# Designing a minibinder for a Streptomyces CHAD domain-containing protein

The target is a CHAD domain-containing protein from Streptomyces: MRASQRDADTLTAFEPLRYGARHLLATAETKLAQLPQNTVQSRWVYQLGVLRDALDRLDELHERWLATQDALPTTARPGTADFDDPLAEHHAESWSYLDDWATHGKTLREINSAARKARSPLAPIPLPAPLRRTAARK

The starting binder is: MEFLEDMDFEELFLKALPLYIDYMKWLPKQRYSDDEESEEILEEMEEEFEYLLKYLVRKLKREIERE

Here is the predicted structure of the unmutated complex.
Amino acid sequence: MRASQRDADTLTAFEPLRYGARHLLATAETKLAQLPQNTVQSRWVYQLGVLRDALDRLDELHERWLATQDALPTTARPGTADFDDPLAEHHAESWSYLDDWATHGKTLREINSAARKARSPLAPIPLPAPLRRTAARK
Amino acid sequence: MEFLEDMDFEELFLKALPLYIDYMKWLPKQRYSDDEESEEILEEMEEEFEYLLKYLVRKLKREIERE
């Protein structure tokens, strides 16, 4: 029975993380679009795409859970199978998208660091790379 | 314990996310096994996450208001 309450509490605790993730992603996309082309790593465009797609899927799963929860009978509460089984499925569907963020989330720091260096004209200039990639599109 | 007040929102978020993911991965184990070790691990993770979340929410409000 305690695990059922933790499952429900976990969903509530994730709301600030979802909102924060959306904010961080939007900020990083804006900064990437403003960076000089020679400071951009080509993988950053791909990685932000992965983060955006994962977050969009998490939002869709959240809306599905809200609809599922609203359709449950009033007897379906934490600790009953009618509540716990759909919630467990929701968590299981969410894990791969959360793992995408854990895998690629450091890209947000990398872009932020590049943006800070571009604003600091006295900062050391990175060594020129022998290969340059096509600039990432906004 | 680190000085969370000095971390910016992005740093706090990236610190909190792995804890949240680990916490979610442990939930099914307690549900299916209901053992004391799983409960203790979840309680420790939950306490650390709640602590980080307080700072994360406060810093998020500052980020939105400045932007």
């Amino acid at each position: 029975m305690r695990a059922s309450q933790r499952d429900a509490d976990t969903l509530t605790a994730f709301e600030p993380l979802r909102y924060g993730a959306r904010h961080l992603l939007a900020t990083a996309e804006t900064k990437l679009a403003q960076l000089p082309q020679n400071t951009v790593q080509s993988r950053w465009v791909y990685q932000l795409g992965v983060l955006r797609d994962a977050l969009d899927r998490l939002d869709e799963l959240h809306e599905r859970w809200l609809a599922t929860q609203d359709a449950l009978p009033t007897t379906a509460r934490p600790g009953t199978a009618d509540f716990d089984d759909p919630l467990a499925e929701h968590h299981a569907e969410s894990w791969s998208y959360l793992d995408d963020w854990a895998t690629h989330g450091k890209t947000l720091r990398e872009i932020n660091s590049a943006a800070r260096k571009a604003r600091s004209p006295l900062a050391p200039i990175p060594l020129p790379a022998p290969l340059r990639r096509t600039a990432a599109r906004k | 314990m680190e000085f969370l007040e000095d971390m910016d929102f992005e740093e706090l978020f990236l610190k909190a996310l792995p804890l949240y993911i680990d916490y979610m991965k442990w939930l099914p184990k307690q549900r299916y096994s209901d053992d004391e070790e799983s409960e203790e691990i979840l309680e420790e993770m939950e306490e650390e996450f709640e602590y980080l979340l307080k700072y994360l929410v406060r810093k998020l409000k500052r980020e939105i208001e400045r932007e």

All structures and binding outcomes described here are computed, not measured.

## 1. Leu17→Thr, Glu46→Ala and Leu53→Ile

What happens when the binder takes Leu17→Thr in helix 2, with Glu46→Ala and Leu53→Ile in helix 3? The combination is predicted to be neutral, so the starting design remains the incumbent. Thr17 loses leucine's contact with target Trp101. Ala46 gives up a salt bridge to target Arg6, but also removes a negative charge near target Asp9. Ile53 keeps target Pro16 and adds target Leu17. Gains and losses may cancel.

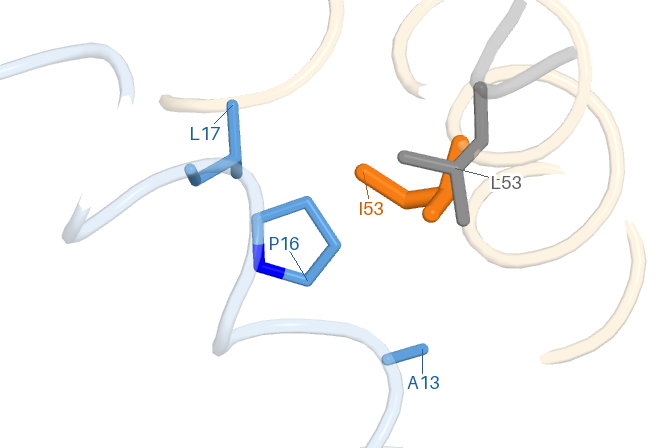
Leu53→Ile beside target Ala13, Pro16 and Leu17, with the old side chain gray, the new one orange and target residues blue. In every panel, a dashed line is a polar contact in that particular model; the discussion ignores those that don't recur across predictions.

## 2. Glu10→Asp

How does Glu10→Asp, which shortens an acidic side chain in binder helix 2, fare? It is predicted to bind more tightly and becomes the incumbent. Glutamate lies against target Leu24, Leu108, Arg109 and Asn112, hydrogen-bonding to Asn112 and the Arg109 backbone. Aspartate loses Leu108 and the backbone bond, but keeps the Asn112 bond and forms a salt bridge with Arg109. The shorter reach probably places its charge better.

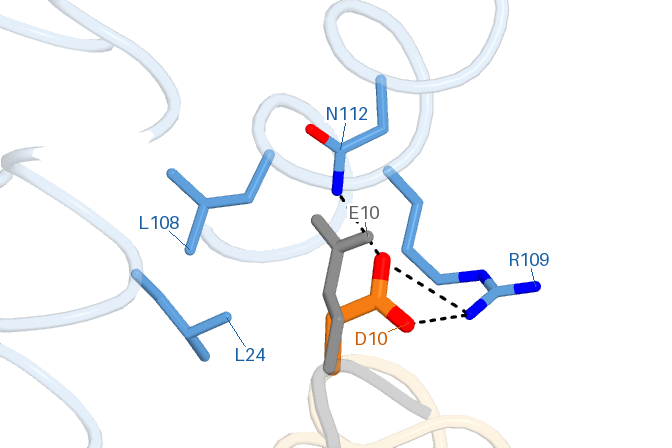
Glu10→Asp with target Leu24, Leu108, Arg109 and Asn112.

## 3. Lys25→Arg and Glu63→Asp

What about two substitutions that preserve charge, Lys25→Arg in helix 2 and Glu63→Asp in helix 3? The pair is inferior by the score and is dropped. Binder residue 25 still rests on target Trp95, and residue 63 on target His23. The contacts do not explain the decline.

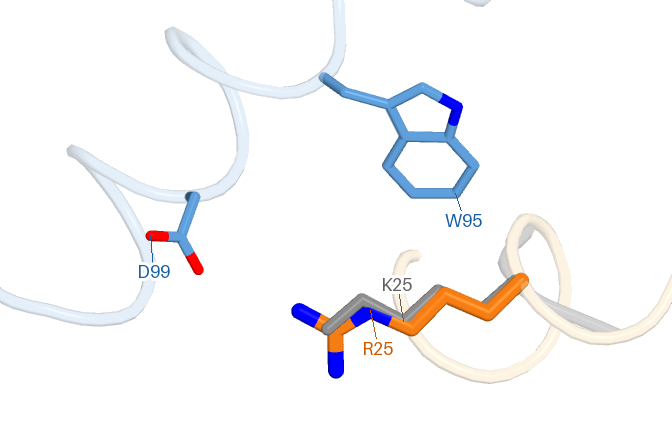
Lys25→Arg near target Trp95 and Asp99, with the old binder laid onto the new pose.

## 4. Leu17→Phe

What does Leu17→Phe do in the middle of binder helix 2? It is expected to hurt, and leucine stays. Leucine sits against target Trp101, whereas the phenylalanine variant cannot be placed reliably on the target. A rigid ring may be too bulky for this spot.

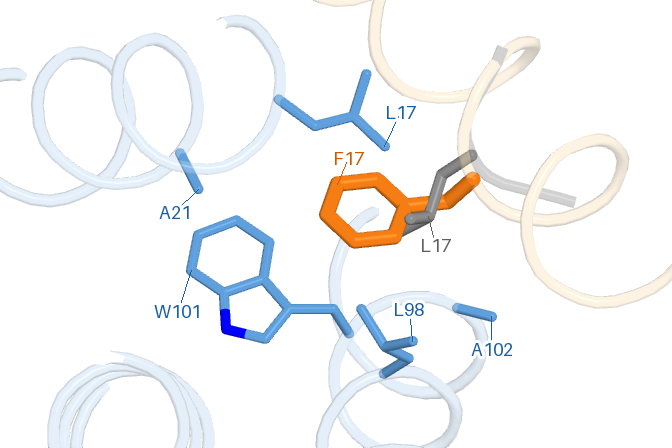
Leu17→Phe among target Leu17, Ala21, Leu98, Trp101 and Ala102.

## 5. Asp10→Asn, Tyr23→Ser and Val57→Asp

How does the binder respond to Asp10→Asn and Tyr23→Ser in helix 2, plus Val57→Asp in helix 3? These are predicted to diminish binding greatly, and the incumbent stands. No dependable pose emerges. The variant removes the charge paired with target Arg109, takes away the ring against target Thr10, and puts an acid where valine met target Pro16. Any of these could contribute.

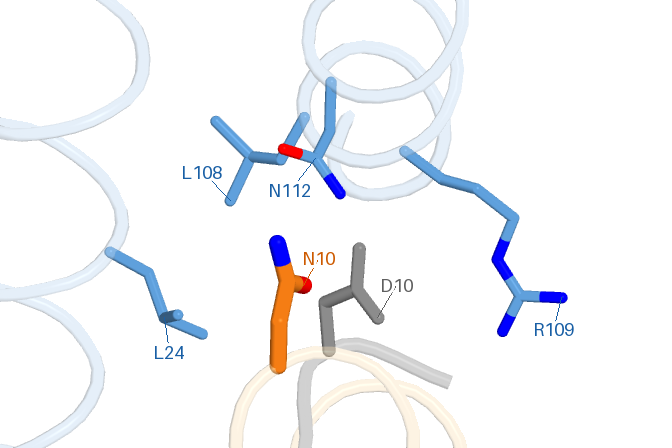
Asp10→Asn with target Leu24, Leu108, Arg109 and Asn112.

## 6. Asp10→Asn and Leu56→Ala

And if Asp10→Asn is paired with Leu56→Ala in helix 3? This variant is predicted to bind more weakly and is set aside. Asn10 still touches target Leu24 and Arg109, but loses the salt bridge and the hydrogen bond to target Asn112. Ala56 hardly reaches target Leu17, which leucine covered. Binder Tyr20 also loses its bond to the target Thr10 backbone. Both lost charge and lost packing are plausible causes.

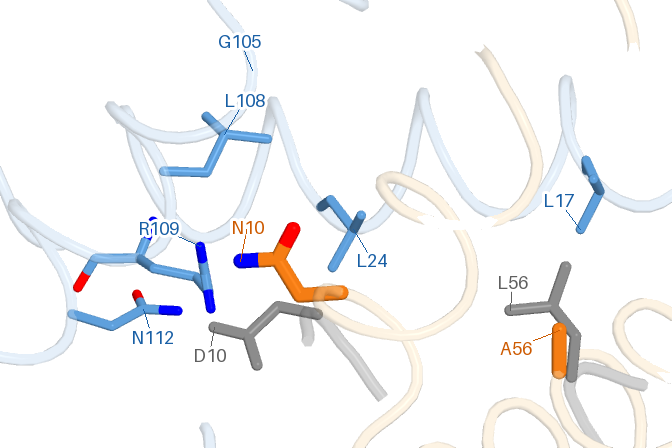
Asp10→Asn and Leu56→Ala with target residues including Leu17, Leu24, Arg109 and Asn112.

## 7. Phe9→Tyr and Leu42→Ile

What follows from Phe9→Tyr in helix 2 and Leu42→Ile in helix 3? The pair is predicted to be deleterious and is not kept. In the incumbent, Phe9 lies across target Gly20, His23 and Leu24, and Leu42 meets target Arg6. The variant's placement is uncertain. The added hydroxyl may fit poorly, or isoleucine's branching near the backbone may disturb the helix.

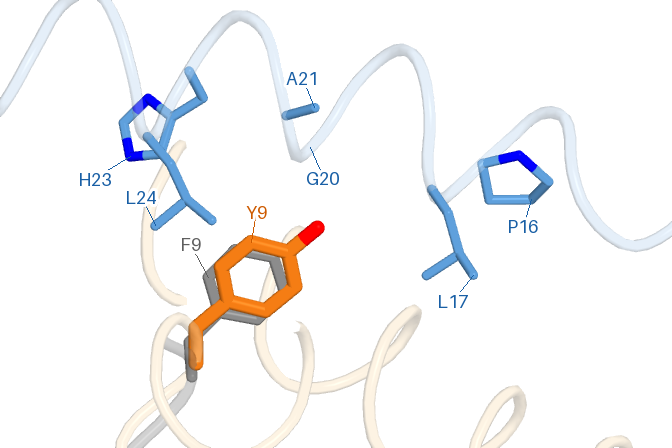
Phe9→Tyr with target Pro16, Leu17, Gly20, Ala21, His23 and Leu24.

## 8. Phe13→Leu

What is the effect of Phe13→Leu, which swaps a ring in helix 2 for a smaller hydrophobic group? It is expected to hurt, so phenylalanine remains. The binder's ring spans target Leu17, Gly20, Ala21, Leu24 and Trp101, while the leucine variant yields no trustworthy complex. Greasiness alone seems insufficient: this patch probably needs a broad side chain to fill it.

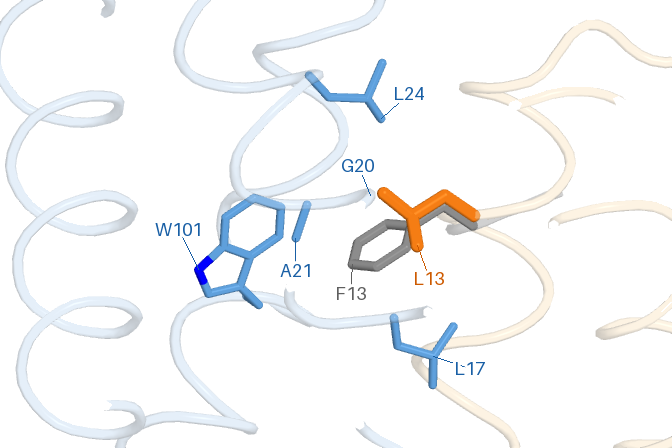
Phe13→Leu among target Leu17, Gly20, Ala21, Leu24 and Trp101.

## 9. Met24→Arg, Leu27→Ile and Ser33→Asn

Where do Met24→Arg and Leu27→Ile in helix 2, with Ser33→Asn in the following loop, leave the binder? They are predicted to boost binding greatly, and all three enter the incumbent.

Met24 only packs against target His91 and Leu98. Arg24 lies along target Thr10, His91 and Trp95, and hydrogen-bonds to Ser94 and to both the backbone and side chain of His91. Arginine suits such a mixed surface, having a greasy stem and a tip rich in hydrogen-bond donors. Ile27 keeps target Arg6 and exchanges Thr10 for Ala3 and Asp7, while binder Gln30 gains a bond to Arg6. Residue 33 has no lasting target contact in either form. The new hydrogen bonds are an attractive explanation, but no substitution is isolated.

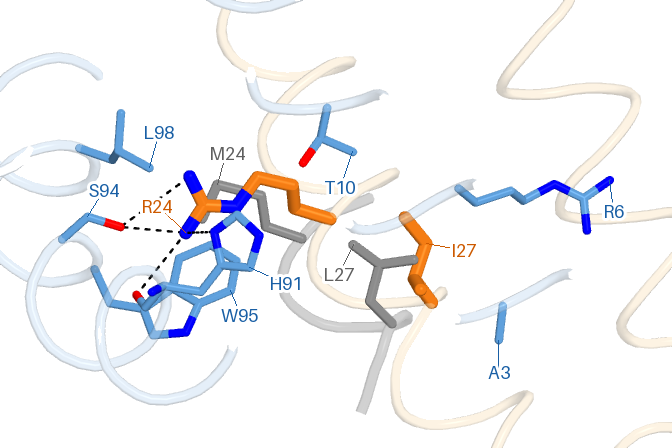
Met24→Arg and Leu27→Ile with target Ala3, Arg6, Thr10, His91, Ser94, Trp95 and Leu98.

## 10. Leu14→Asn, Leu17→Phe and Glu39→Ala

What comes of combining Leu14→Asn and Leu17→Phe in helix 2 with Glu39→Ala in helix 3? The variant is far inferior by the score and is discarded. Its binding mode is unresolved. In the incumbent, Leu14 covers target Gly105, Lys106 and Arg109, and Glu39 forms a salt bridge with target Arg6. Weakening that packing and removing that charge may compound the effect of Phe17, already unfavorable alone.

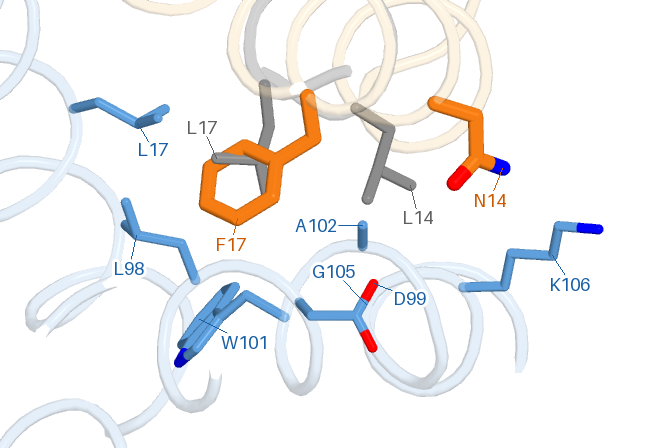
Leu17→Phe and Leu14→Asn with target residues including Leu98, Trp101, Gly105 and Lys106.

## 11. Leu42→Trp and Leu56→Ile

How do Leu42→Trp and Leu56→Ile, both in helix 3, compare with the incumbent? They are predicted to be strongly deleterious, and both leucines stay. Trp42 still meets target Arg6. Ile56 retains target Leu17 but loses Pro16, and binder Glu46 now sits near the like-charged target Asp9. These modest shifts do not fully account for so large a drop.

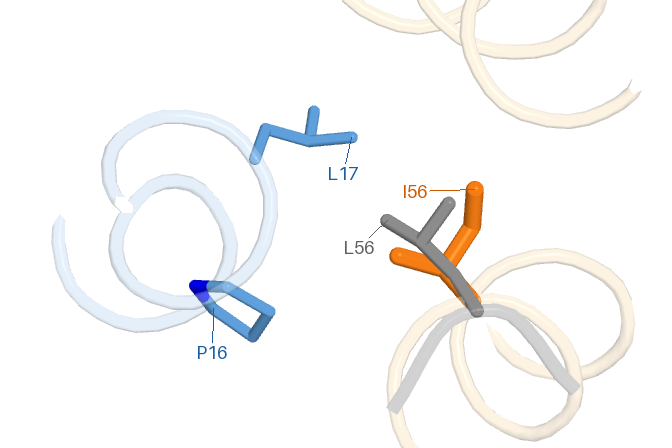
Leu56→Ile beside target Pro16 and Leu17.

## 12. Gln30→Val and Arg31→Leu

What if Gln30→Val and Arg31→Leu make the end of helix 2 hydrophobic? Predicted binding is about unchanged, and the incumbent is retained. Gln30's hydrogen bond to target Arg6 disappears, as does Arg31's salt bridge to target Asp7. Val30 only grazes target Ala3, while Leu31 settles against it. These polar links may be worth little, perhaps because water competes for them, or the new packing may compensate.

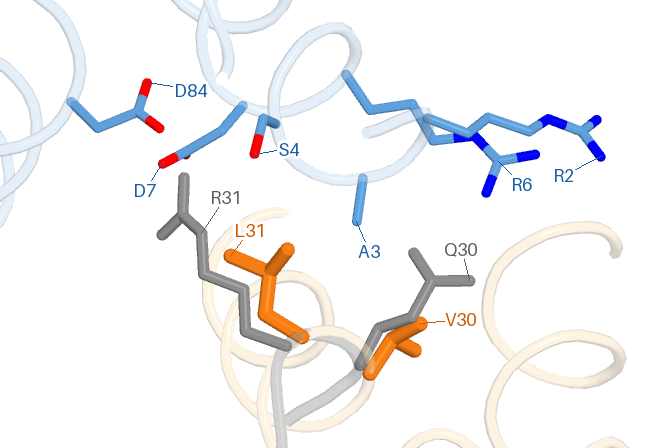
Arg31→Leu and Gln30→Val with target Arg2, Ala3, Ser4, Arg6, Asp7 and Asp84.

## 13. Phe13→Asp, Leu14→Gln and Leu53→Val

What results from Phe13→Asp and Leu14→Gln in helix 2, with Leu53→Val in helix 3? The variant is predicted to bind much more weakly and goes no further. It cannot be positioned with confidence. Asp13 replaces the ring between target Leu24 and Trp101 with a charge, which would be costly to bury. Gln14 brings polarity to the contact with target Gly105, and Val53 offers less bulk toward target Ala13 and Pro16. Disrupted hydrophobic packing is the likely cause.

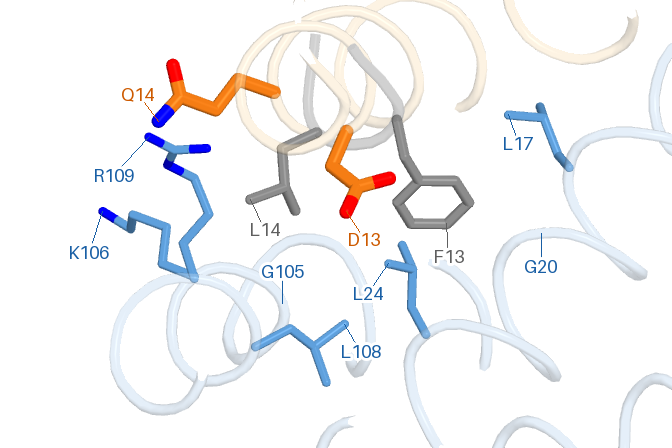
Phe13→Asp and Leu14→Gln near target Leu17, Gly20, Leu24, Gly105 and Arg109, with the variant laid onto the earlier design's pose.

## 14. Asp6→Lys and Leu56→Tyr

What do Asp6→Lys in helix 1 and Leu56→Tyr in helix 3 do together? They are predicted to be beneficial, and the variant becomes the incumbent. Tyr56 preserves leucine's packing on target Pro16 and Leu17 and adds a hydrogen bond to the Pro16 backbone. Tyrosine can both cover a nonpolar surface and donate to a carbonyl. Binder residue 6 makes no persistent target contact either way, but nearby binder Asp8 gains a salt bridge to target Arg109, so either substitution may contribute.

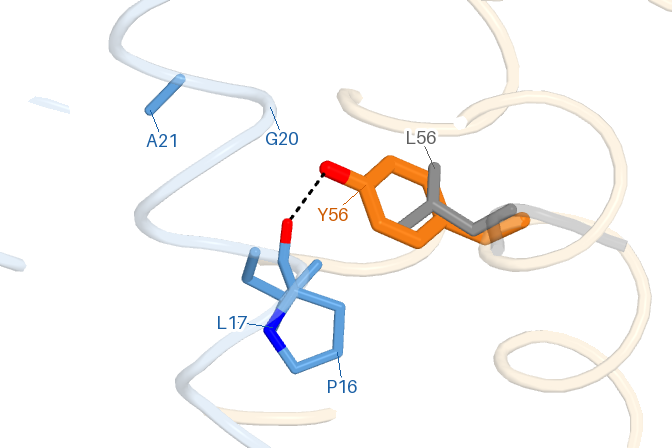
Leu56→Tyr with target Pro16, Leu17, Gly20 and Ala21.

## 15. Ile21→Leu

Does Ile21→Leu, an exchange of isomers in helix 2, matter? It is predicted to be neutral, and isoleucine stays. Leucine keeps the contact with target Leu98 and adds Trp95, but binder Arg24 loses its own contact with Trp95. The packing appears to be merely redistributed.

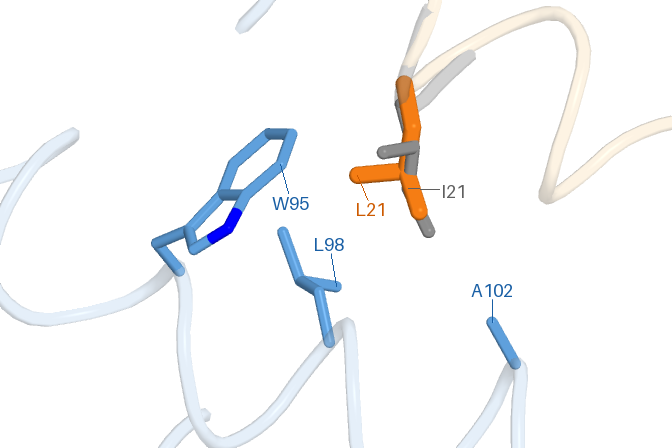
Ile21→Leu beside target Trp95, Leu98 and Ala102.

## 16. Glu40→Lys and Glu43→Asp

What about Glu40→Lys and Glu43→Asp along helix 3? The variant is level with the incumbent by the score and is not adopted. Binder residue 40 stays clear of the target. Glu43 only brushes target Arg6, whereas Asp43 forms salt bridges with Arg2 and Arg6. Binder Glu39 and Glu46 already serve these arginines, so another acid may add little.

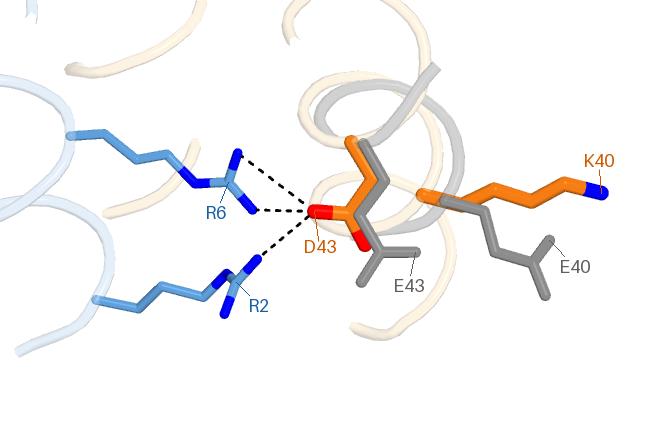
Glu43→Asp and Glu40→Lys with target Arg2 and Arg6.

## 17. Glu2→Lys, Leu17→Phe and Arg31→Leu

How does Glu2→Lys in helix 1 fare alongside Leu17→Phe and Arg31→Leu in helix 2? The set is expected to hurt badly and is rejected. No reliable complex is obtained. Binder Glu2 has no regular target partner, and Leu31, which removes links to target Ser4 and Asp7, was tolerated in variant 12. Suspicion therefore falls on Phe17 beside target Trp101, although the others may deepen the loss.

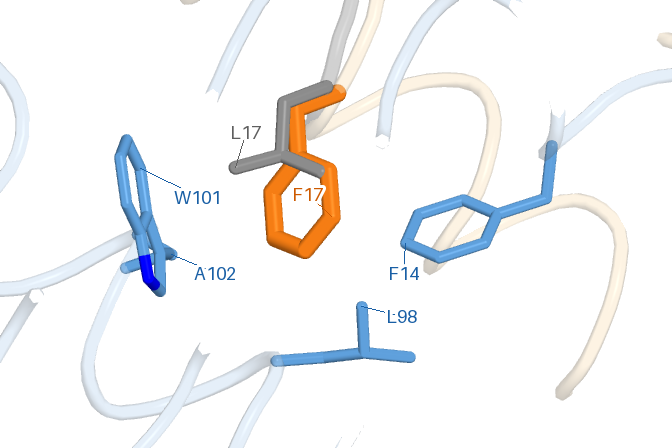
Leu17→Phe near target Phe14, Leu98, Trp101 and Ala102, with the variant laid onto the earlier design's pose.

## 18. Glu67→Ser

What does Glu67→Ser change at the binder's C-terminus? It is expected neither to help nor to hurt, so glutamate remains. Glu67 hydrogen-bonds to target His23, which the shorter serine scarcely reaches. A bond from a chain end, often a mobile region, probably contributes little.

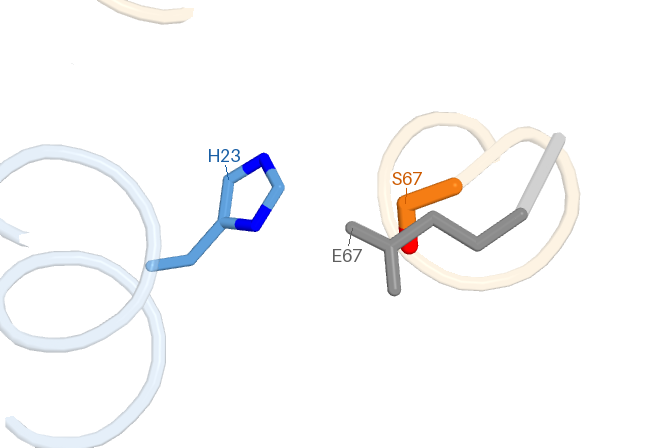
Glu67→Ser beside target His23.

## 19. Leu17→Glu

What happens with Leu17→Glu in binder helix 2? It is predicted to diminish binding sharply, and the incumbent holds. Leucine's nonpolar contact with target Trp101 is given up, and the variant has no convincing pose. Since threonine was tolerated in combination while phenylalanine was unfavorable alone, this site seems to object more to charge or bulk than to reduced contact.

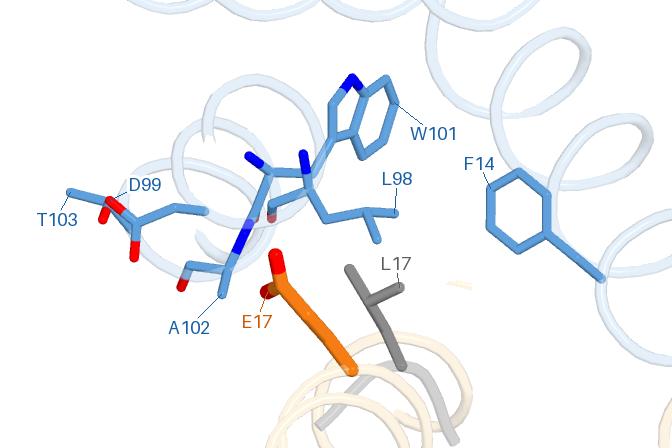
Leu17→Glu near target Phe14, Leu98, Asp99, Trp101, Ala102 and Thr103, with the variant laid onto the earlier design's pose.

## The resulting design

Variant 14 is the best overall, carrying Asp6→Lys, Glu10→Asp, Met24→Arg, Leu27→Ile, Ser33→Asn and Leu56→Tyr. It is predicted to bind much more tightly than the starting design, with a confidently modelled interface.

Its sequence is: MEFLEKMDFDELFLKALPLYIDYRKWIPKQRYNDDEESEEILEEMEEEFEYLLKYYVRKLKREIERE

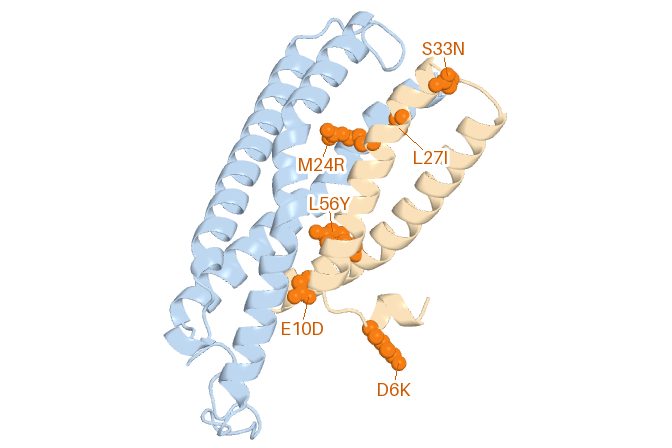
The whole final complex, with the target pale blue, the binder pale orange and side chains that differ from the start as orange spheres.

## What this target wants from a binder

The predictions favor a hydrophobic face on binder helix 2. Phe13 supplies a broad ring between target Leu17, Leu24 and Trp101, and position 17 suits a modest, uncharged side chain such as leucine. Phe9 against target Gly20, His23 and Leu24, and Leu14 against Gly105, Lys106 and Arg109, also look worth keeping, though they were changed only in combinations.

Around that face, the predictions favor well-placed polar groups. Binder position 10 prefers a short acid that pairs with target Arg109 and bonds to Asn112. The improved combinations also place Arg24 against target His91 and Ser94, Ile27 against Ala3, Arg6 and Asp7, and Tyr56 on Pro16 and Leu17, with a hydrogen bond to the Pro16 backbone.

They argue against shrinking binder Phe13, putting phenylalanine or an acid at position 17, and probably against neutralizing Asp10. An extra acid near target Arg2 and Arg6 brings no predicted gain, while binder positions 30, 31 and 67 appear forgiving.